# Designing a minibinder against a Burkholderiales transcriptional regulator

A helical phenylalanine stood out on this target, a transcriptional regulator from Burkholderiales or possibly one domain of it. The starting design, an 83-residue minibinder, touched that ring from two helices. All structures and binding effects here were computed, not measured, and may be mistaken.

Target sequence: MLLASTQVSLQKTDKTFESAARLFRVLSSPMRLKILHCLCNGEENVGQLIGVIQTSQPNMSQHLNALFQAGILGKRRVGTQILYHVMDVRIVAISEVICRRPQPLP

Starting binder sequence: SEEEEKIFRAFYILFYYLIKKYARENDDNDDDGDEDDEDNALFGISDADAARLLKMLARYAEEAPDDSELAKAVKALLDIFLS

The two are predicted to dock like this:
Amino acid sequence: MLLASTQVSLQKTDKTFESAARLFRVLSSPMRLKILHCLCNGEENVGQLIGVIQTSQPNMSQHLNALFQAGILGKRRVGTQILYHVMDVRIVAISEVICRRPQPLP
Amino acid sequence: SEEEEKIFRAFYILFYYLIKKYARENDDNDDDGDEDDEDNALFGISDADAARLLKMLARYAEEAPDDSELAKAVKALLDIFLS
């Protein structure tokens, strides 16, 4: 009993805690959370994201790059477009729930 | 279901608590007046309350069925904390 429940405890390295902190810092931006909400339904290009989230193209590109550099988003070229998608499986799972229920009842 | 709704609320509250906690520890000063976002008023829970919610979510993840969207999200959040 004790053996099974304690194995996942504090055997993680400091690098694991740094990764978690870095991830939450990137996710702490309201703009980046809006972008993730839009991407939970599939891939989108910059123009599609700007059509939903009112911000300038340079500002959108800056946030997309931040998410890409953090490993949260991937991108691929389709013709002349670059499509962004949520790449981290854990973020995909979290985004699915957030997108379906944007806020709970009071 | 009623139980899933309760778990979703705990997940949502805990998720925003964690985002606020880690953003606050970044390099921000401590002027509370600047953070008058509407979301701050909704998710001002204590660390003890957050730990309680984490336990609830962990129990749910152990018992949850295989392919629930909510179970996957809960497991992902727990994985971030434990990994």
């Amino acid at each position: 009993m004790l053996l099974a429940s304690t194995q996942v405890s504090l055997q993680k390295t400091d690098k694991t805690f740094e990764s978690a902190a870095r991830l939450f810092r990137v996710l702490s931006s309201p703009m980046r959370l809006k972008i993730l909400h839009c991407l939970c339904n599939g891939e989108e290009n910059v123009g599609q994201l700007i059509g939903v989230i009112q911000t300038s193209q340079p500002n959108m590109s800056q946030h997309l790059n931040a998410l890409f550099q953090a490993g949260i988003l991937g991108k691929r070229r389709v013709g002349t477009q670059i499509l962004y998608h949520v790449m981290d499986v854990r973020i995909v799972a979290i985004s699915e729930v957030i997108c379906r229920r944007p806020q709970p009842l009071p | 279901s009623e139980e899933e709704e309760k778990i979703f609320r705990a997940f949502y509250i805990l998720f925003y608590y964690l985002i606020k906690k880690y953003a606050r520890e970044n390099d921000d000063n401590d002027d509370d007046g600047d953070e008058d976002d509407e979301d701050n008023a909704l998710f001002g829970i204590s660390d003890a309350d957050a730990a309680r919610l984490l336990k609830m979510l962990a129990r749910y993840a152990e018992e949850a069925p295989d392919d629930s969207e909510l179970a996957k999200a809960v497991k992902a959040l727990l994985d971030i904390f434990l990994s």

The phenylalanine was target F24. Binder helix 1 also ran along target I94, V97 and I98, while helix 4 reached target R90. All mutations were in the binder, and each variant was compared with the reference, the best design up to that point.

## 1. F8N, Y16F and Y22P

Together, F8N, Y16F and Y22P were predicted to diminish binding, so the starting design remained the reference. No reliable pose emerged. In helix 1, F8 had rested against target V97, R101 and P104, Y22 had touched target A21 and F24, and Y16 had no steady partner. Asparagine offers less nonpolar surface and proline disrupts helices, so either could have contributed.

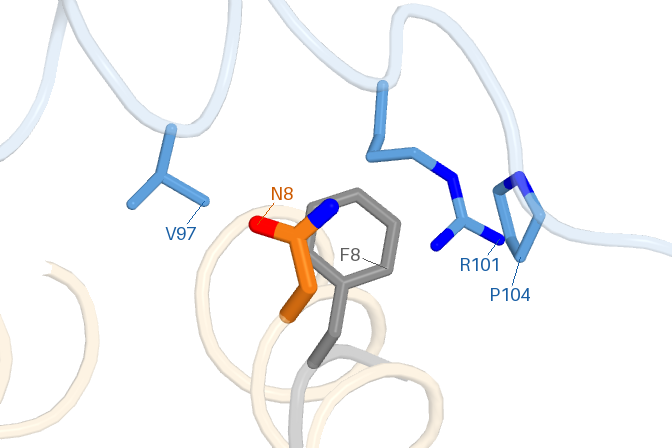
F8N overlaid on the earlier pose near target V97, R101 and P104, with the old side chain gray, the new one orange and target residues blue. Each close-up shows one of several predicted models, with close polar atoms joined by dashes; the discussion ignores those that don't recur across predictions.

## 2. F15R and L18F

Predicted affinity decreased with F15R and L18F, and the pair was dropped. On helix 1, F15 had covered target I94 and I98, and L18 had met target F24. The variant could not be placed with confidence. Arginine may have brought charge into a greasy patch, or the new ring may have crowded its neighbors.

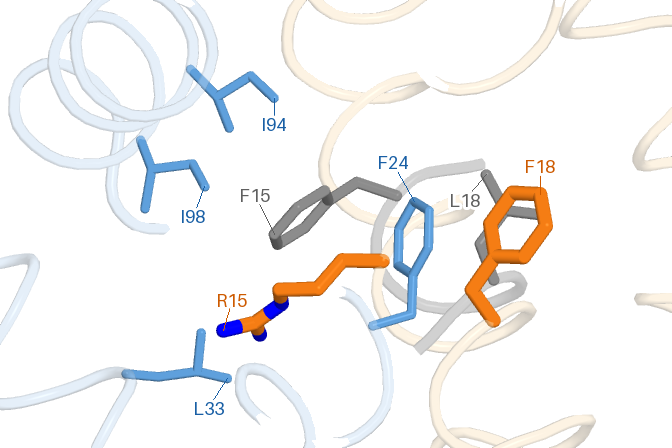
F15R and L18F overlaid on the earlier pose with target F24, L33, I94 and I98.

## 3. I19V, A51E and F81L

The combination of I19V, A51E and F81L was predicted to boost binding and became the reference. In helix 3, E51 hydrogen-bonded to target S9 and the backbone of target L10, where alanine had made no steady contact. In helix 4, F81 had only grazed target F17, whereas L81 settled against target F24. V19 kept target F24 but exchanged target L27 and L33 for S28.

Elsewhere, binder F15 gained target L27, and binder Y12 lost target Q103 and P104. The new hydrogen bonds plausibly helped, but no mutation could be credited alone.

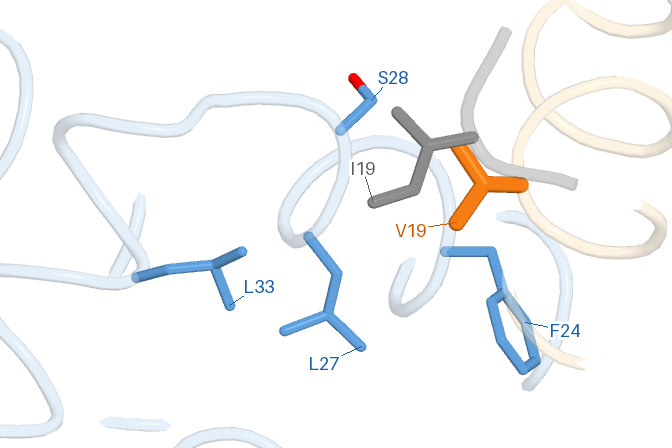
I19V with target F24, L27, S28 and L33.

## 4. F11L and S83F

A large decrease in predicted affinity followed F11L and S83F, and neither was kept. F11, in helix 1, had spanned target I94, V97 and I98, while the terminal S83 had merely brushed target R90. The variant lacked a dependable pose. Leucine may have filled the hydrophobic patch less fully, although the added terminal ring could also have interfered.

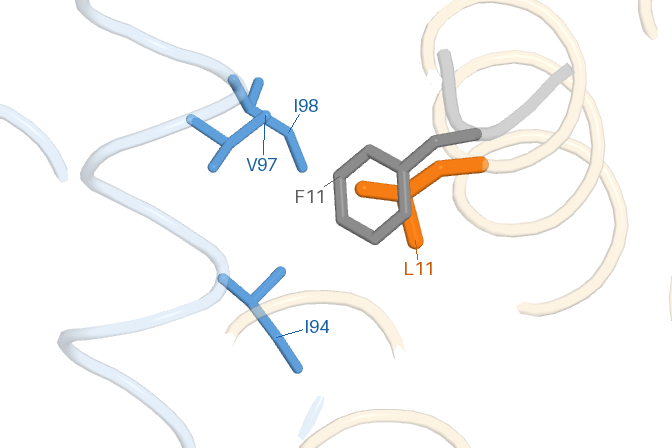
F11L with target I94, V97 and I98.

## 5. A76E and I80A

A76E with I80A was predicted to diminish binding sharply, leaving the reference unchanged. In helix 4, A76 had sat against target R90 and I94, and I80 against target A20, L23 and R90. No convincing complex was found. Glutamate might have paired with the arginine, but it also put bulk and charge beside an isoleucine, while I80A removed nonpolar surface.

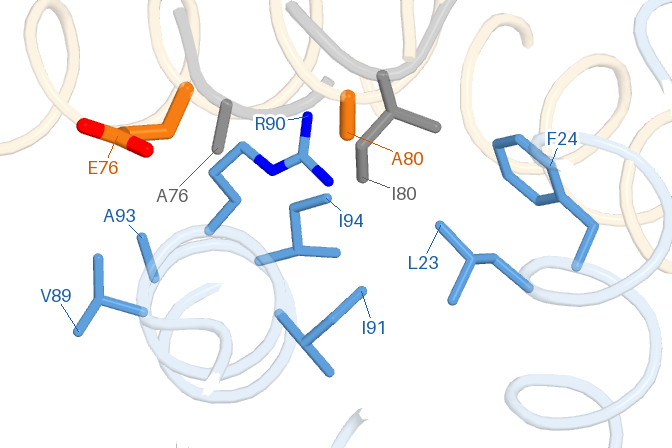
I80A and A76E overlaid on the earlier pose near target L23, F24, R90 and I94.

## 6. A58P and A73E

With A58P and A73E, predicted affinity fell steeply, and both were discarded. A58 in helix 3 had touched target S5, and A73 in helix 4 had faced target V97. The variant's position was uncertain. Proline may have distorted its helix, and glutamate may have been too large or too polar beside the valine.

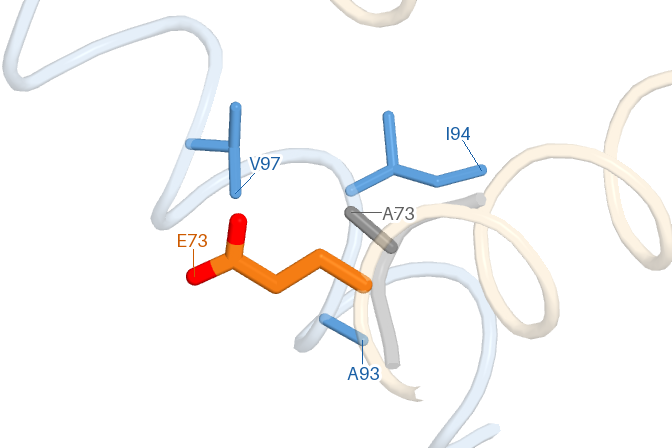
A73E overlaid on the earlier pose with target A93, I94 and V97.

## 7. R24G

R24G alone increased predicted affinity and was carried forward. Neither side chain at this loop position made steady contact with the target. Nearby, binder V19 traded target S28 for R25, and the backbone of binder A23 gained a hydrogen bond to that same arginine, while binder Y22 lost target A21. The effect was presumably indirect: glycine permits backbone angles that may have let the loop settle.

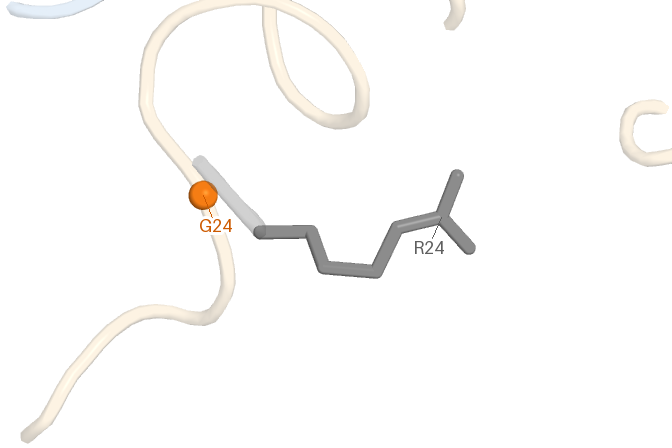
R24G, with no target residue close enough to be drawn.

## 8. L18M and A23Y

Pairing L18M with A23Y was predicted to diminish binding greatly, so the reference stood. The binder shifted on the target. L18 had lightly touched target F17, A21 and F24, whereas M18 leaned on target F17. In the loop, A23 had contacted target A21, R22 and R25, but Y23 kept only the last and lost the backbone hydrogen bond. Either substitution might have driven the shift.

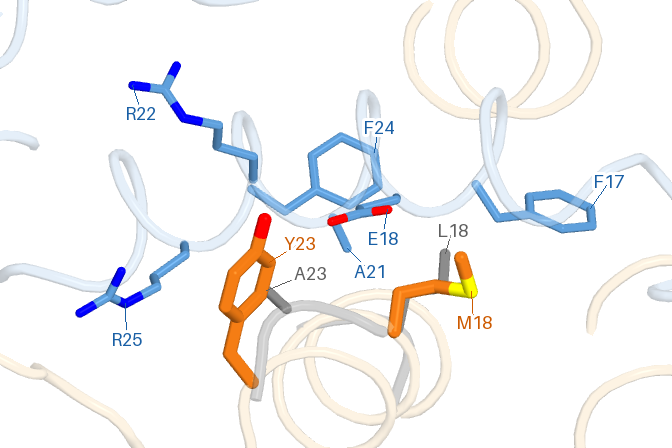
A23Y and L18M with target F17, A21, R22, F24 and R25.

## 9. Y22W

Predicted affinity dropped markedly with Y22W, which was set aside. In the reference, Y22 of helix 1 lay against target F17 and E18, but the tryptophan variant had no trustworthy pose. This single change showed that one aromatic residue could not simply stand in for another here. The larger ring system may not have fitted, or the hydroxyl may have mattered.

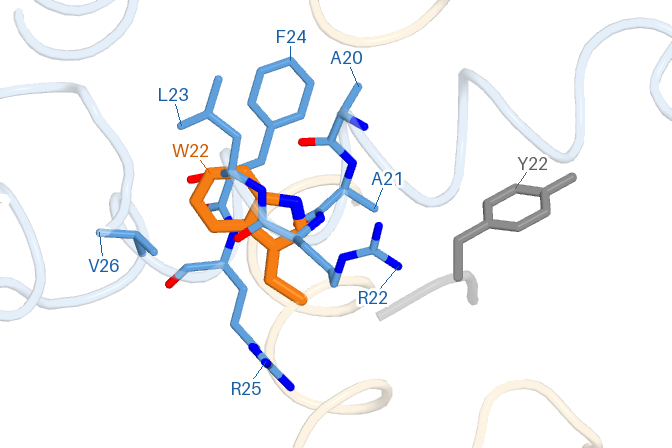
Y22W overlaid on the earlier pose near target A21, R22, F24 and R25.

## 10. A23Y and E69Q

A23Y and E69Q left predicted affinity about the same and were not adopted. Y23 retained target A21, R22 and R25 but lost the backbone hydrogen bond, and binder Y22 regained target A21. In helix 4, Q69 replaced a like-charge encounter with target E96 by a hydrogen bond. Gains and losses may have cancelled. Since tyrosine was tolerated here, the decrease in variant 8 probably involved L18M, alone or in combination.

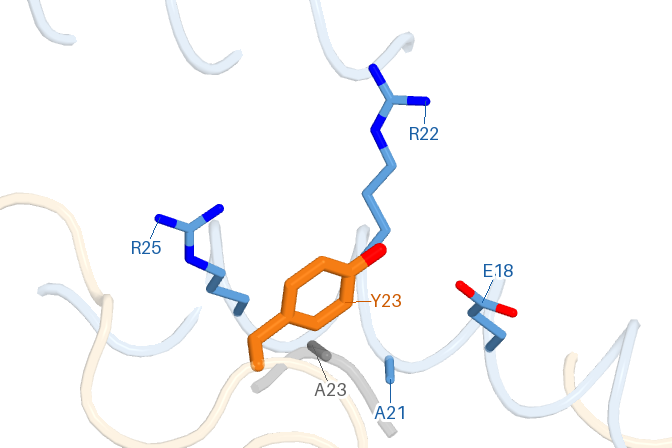
A23Y with target E18, A21, R22 and R25.

## 11. D31F and L82F

D31F and L82F were predicted to boost binding, giving a new reference. Loop position 31 had no steady target contact before or after. In helix 4, L82 had also lacked a partner, but F82 reached target L3, V8, S9 and F17. Binder E62 gained a hydrogen bond to the backbone of target S5. The ring at 82 was the likelier contributor, covering nonpolar surface near the target's N-terminus, though it was not tested alone.

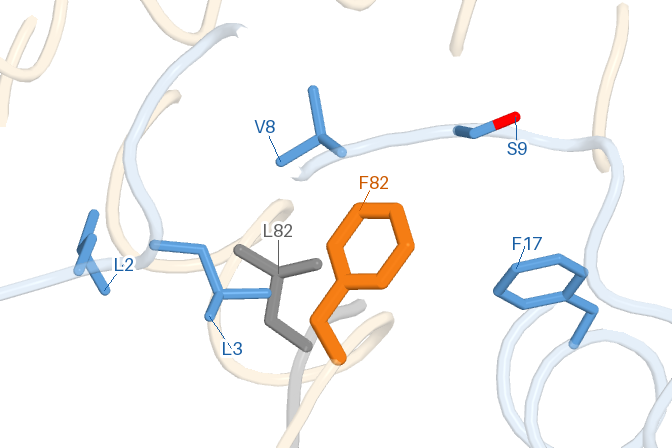
L82F with target L2, L3, V8, S9 and F17.

## 12. V19I and D28E

Predicted affinity increased with V19I and D28E, and both were retained. Restoring isoleucine at 19 kept the same partners, target F24 and R25. In the loop, E28 formed a salt bridge with target R32 where aspartate had made no steady contact, plausibly because glutamate reaches one carbon farther. Binder L18 also gained target F24, binder I80 gained target L23, and binder D39 paired with target R101. The benefit could not be divided between the mutations.

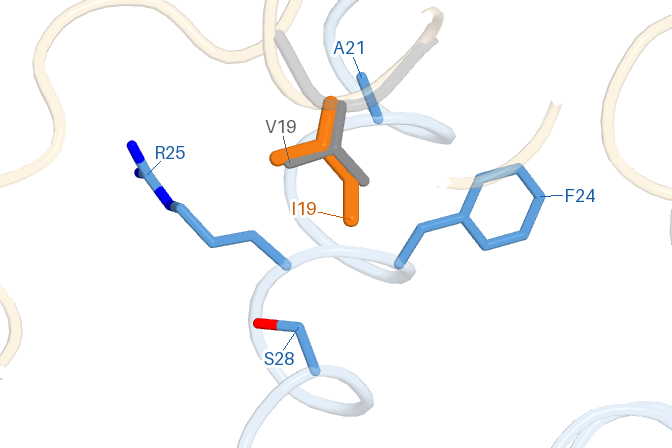
V19I with target A21, F24, R25 and S28.

## 13. A76Y and F82W

A76Y and F82W together were predicted to diminish binding severely and went no further. On helix 4, A76 had adjoined target R90 and I94, and F82 had met target V8, S9 and F17. No pose could be assigned reliably. Both side chains grew, suggesting crowding. As with A76E, a second mutation obscured the role of position 76.

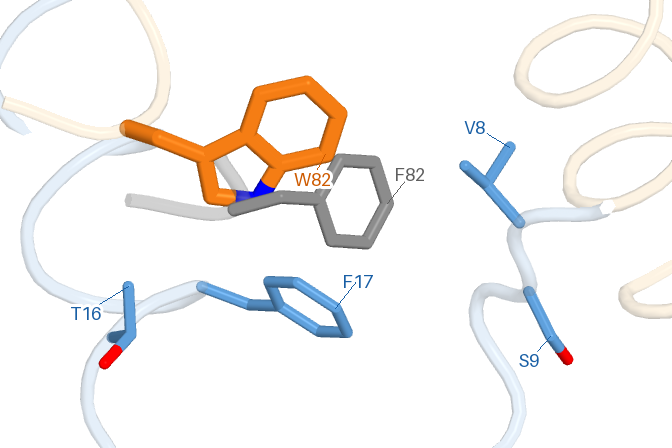
F82W overlaid on the earlier pose with target V8, S9, T16 and F17.

## 14. R9Y and A73L

The variant carrying R9Y and A73L showed a large decrease in predicted affinity and was not kept. In helix 1, R9 had hydrogen-bonded to the backbone of target Q103 and touched target L105, while A73 had abutted target V97. The modelled placement was unreliable. Tyrosine may have missed the hydrogen bond, and leucine, although hydrophobic, may have needed too much room.

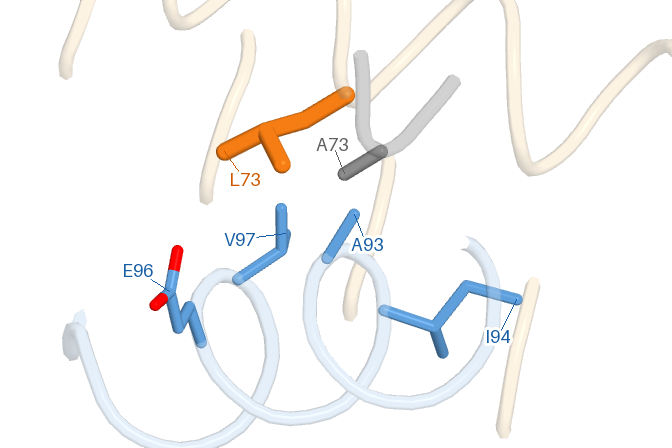
A73L with target A93, I94, E96 and V97.

## 15. R9L and E28D

Under R9L and E28D, predicted affinity decreased substantially, and the reference held. L9 only skimmed target R101 and L105, without arginine's hydrogen bond to target Q103, and D28 lost the salt bridge to target R32. The pose moved, separating binder F8 and Y12 from target P102 and binder D39 from target R101. Losing either polar anchor could have loosened the fit.

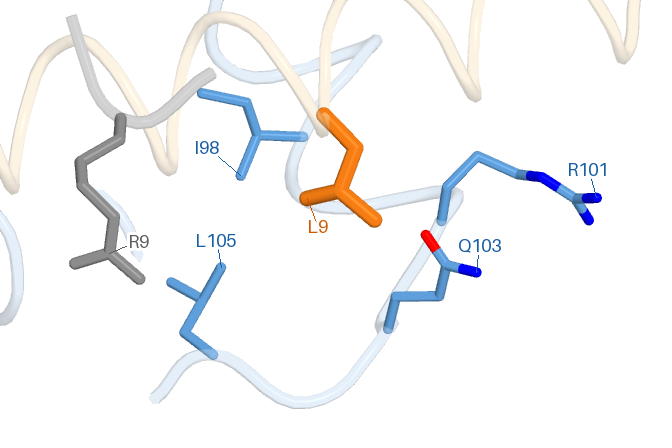
R9L near target I98, R101, Q103 and L105, with the old binder laid onto the new pose.

## 16. A73R

By itself, A73R was predicted to diminish binding strongly, and alanine stayed. The close contact of A73 with target V97 gave way to a complex with no credible pose. Acidic, hydrophobic and basic replacements had all accompanied large decreases, although only arginine was tested alone. Their common feature was size, suggesting that helix 4 left little room here.

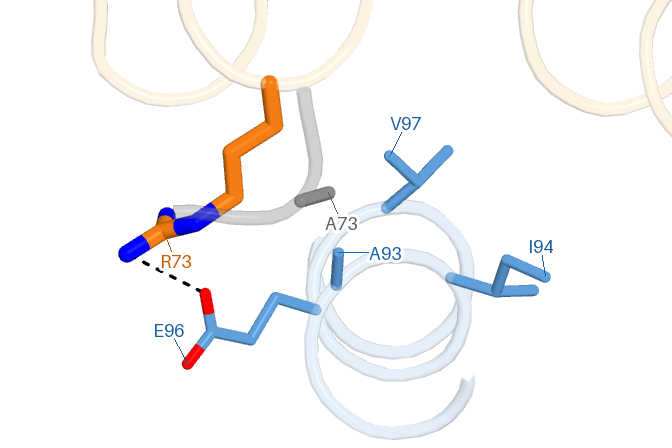
A73R with target A93, I94, E96 and V97.

## The resulting design

Variant 12 was the best overall, with a confidently modelled interface and far higher predicted affinity than the start. It carried R24G, D28E, D31F, A51E, F81L and L82F, with position 19 back to isoleucine.

Final binder sequence: SEEEEKIFRAFYILFYYLIKKYAGENDENDFDGDEDDEDNALFGISDADAERLLKMLARYAEEAPDDSELAKAVKALLDILFS

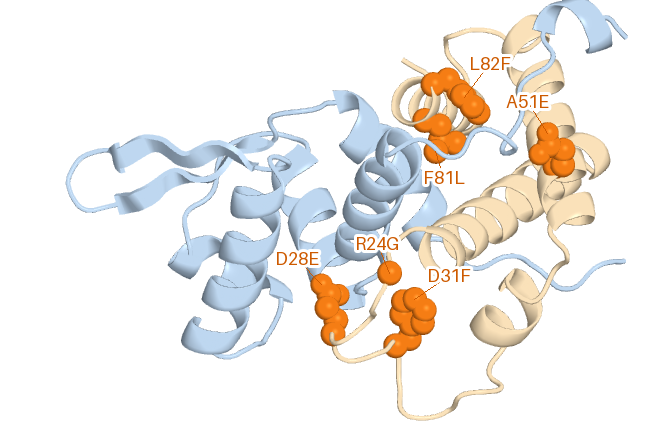
The whole final complex, with the target pale blue, the binder pale orange and side chains that differ from the start as orange spheres.

## What this target wants from a binder

The predictions favored a broad hydrophobic core. Binder F8, F11 and F15 together covered target I94, V97 and I98, while binder F15, L18, I19, L77, I80 and L81 surrounded target F24. Binder Y22 and F82 added rings against target F17. Small residues appeared to suit position 73 and, less certainly, position 76, and glycine suited loop position 24.

Around this core, the favored design used polar side chains with enough reach: binder R9 to the backbone of target Q103, binder E51 to target S9 and L10, and binder E28, D39 and D79 to target R32, R101 and R90, respectively.

The predictions argued most directly against tryptophan at 22 and arginine at 73. Combined mutations also suggested avoiding helical prolines, charge in the hydrophobic patch, smaller core residues, extra bulk at 76 or beyond phenylalanine at 82, and loss of the polar anchors at 9 and 28.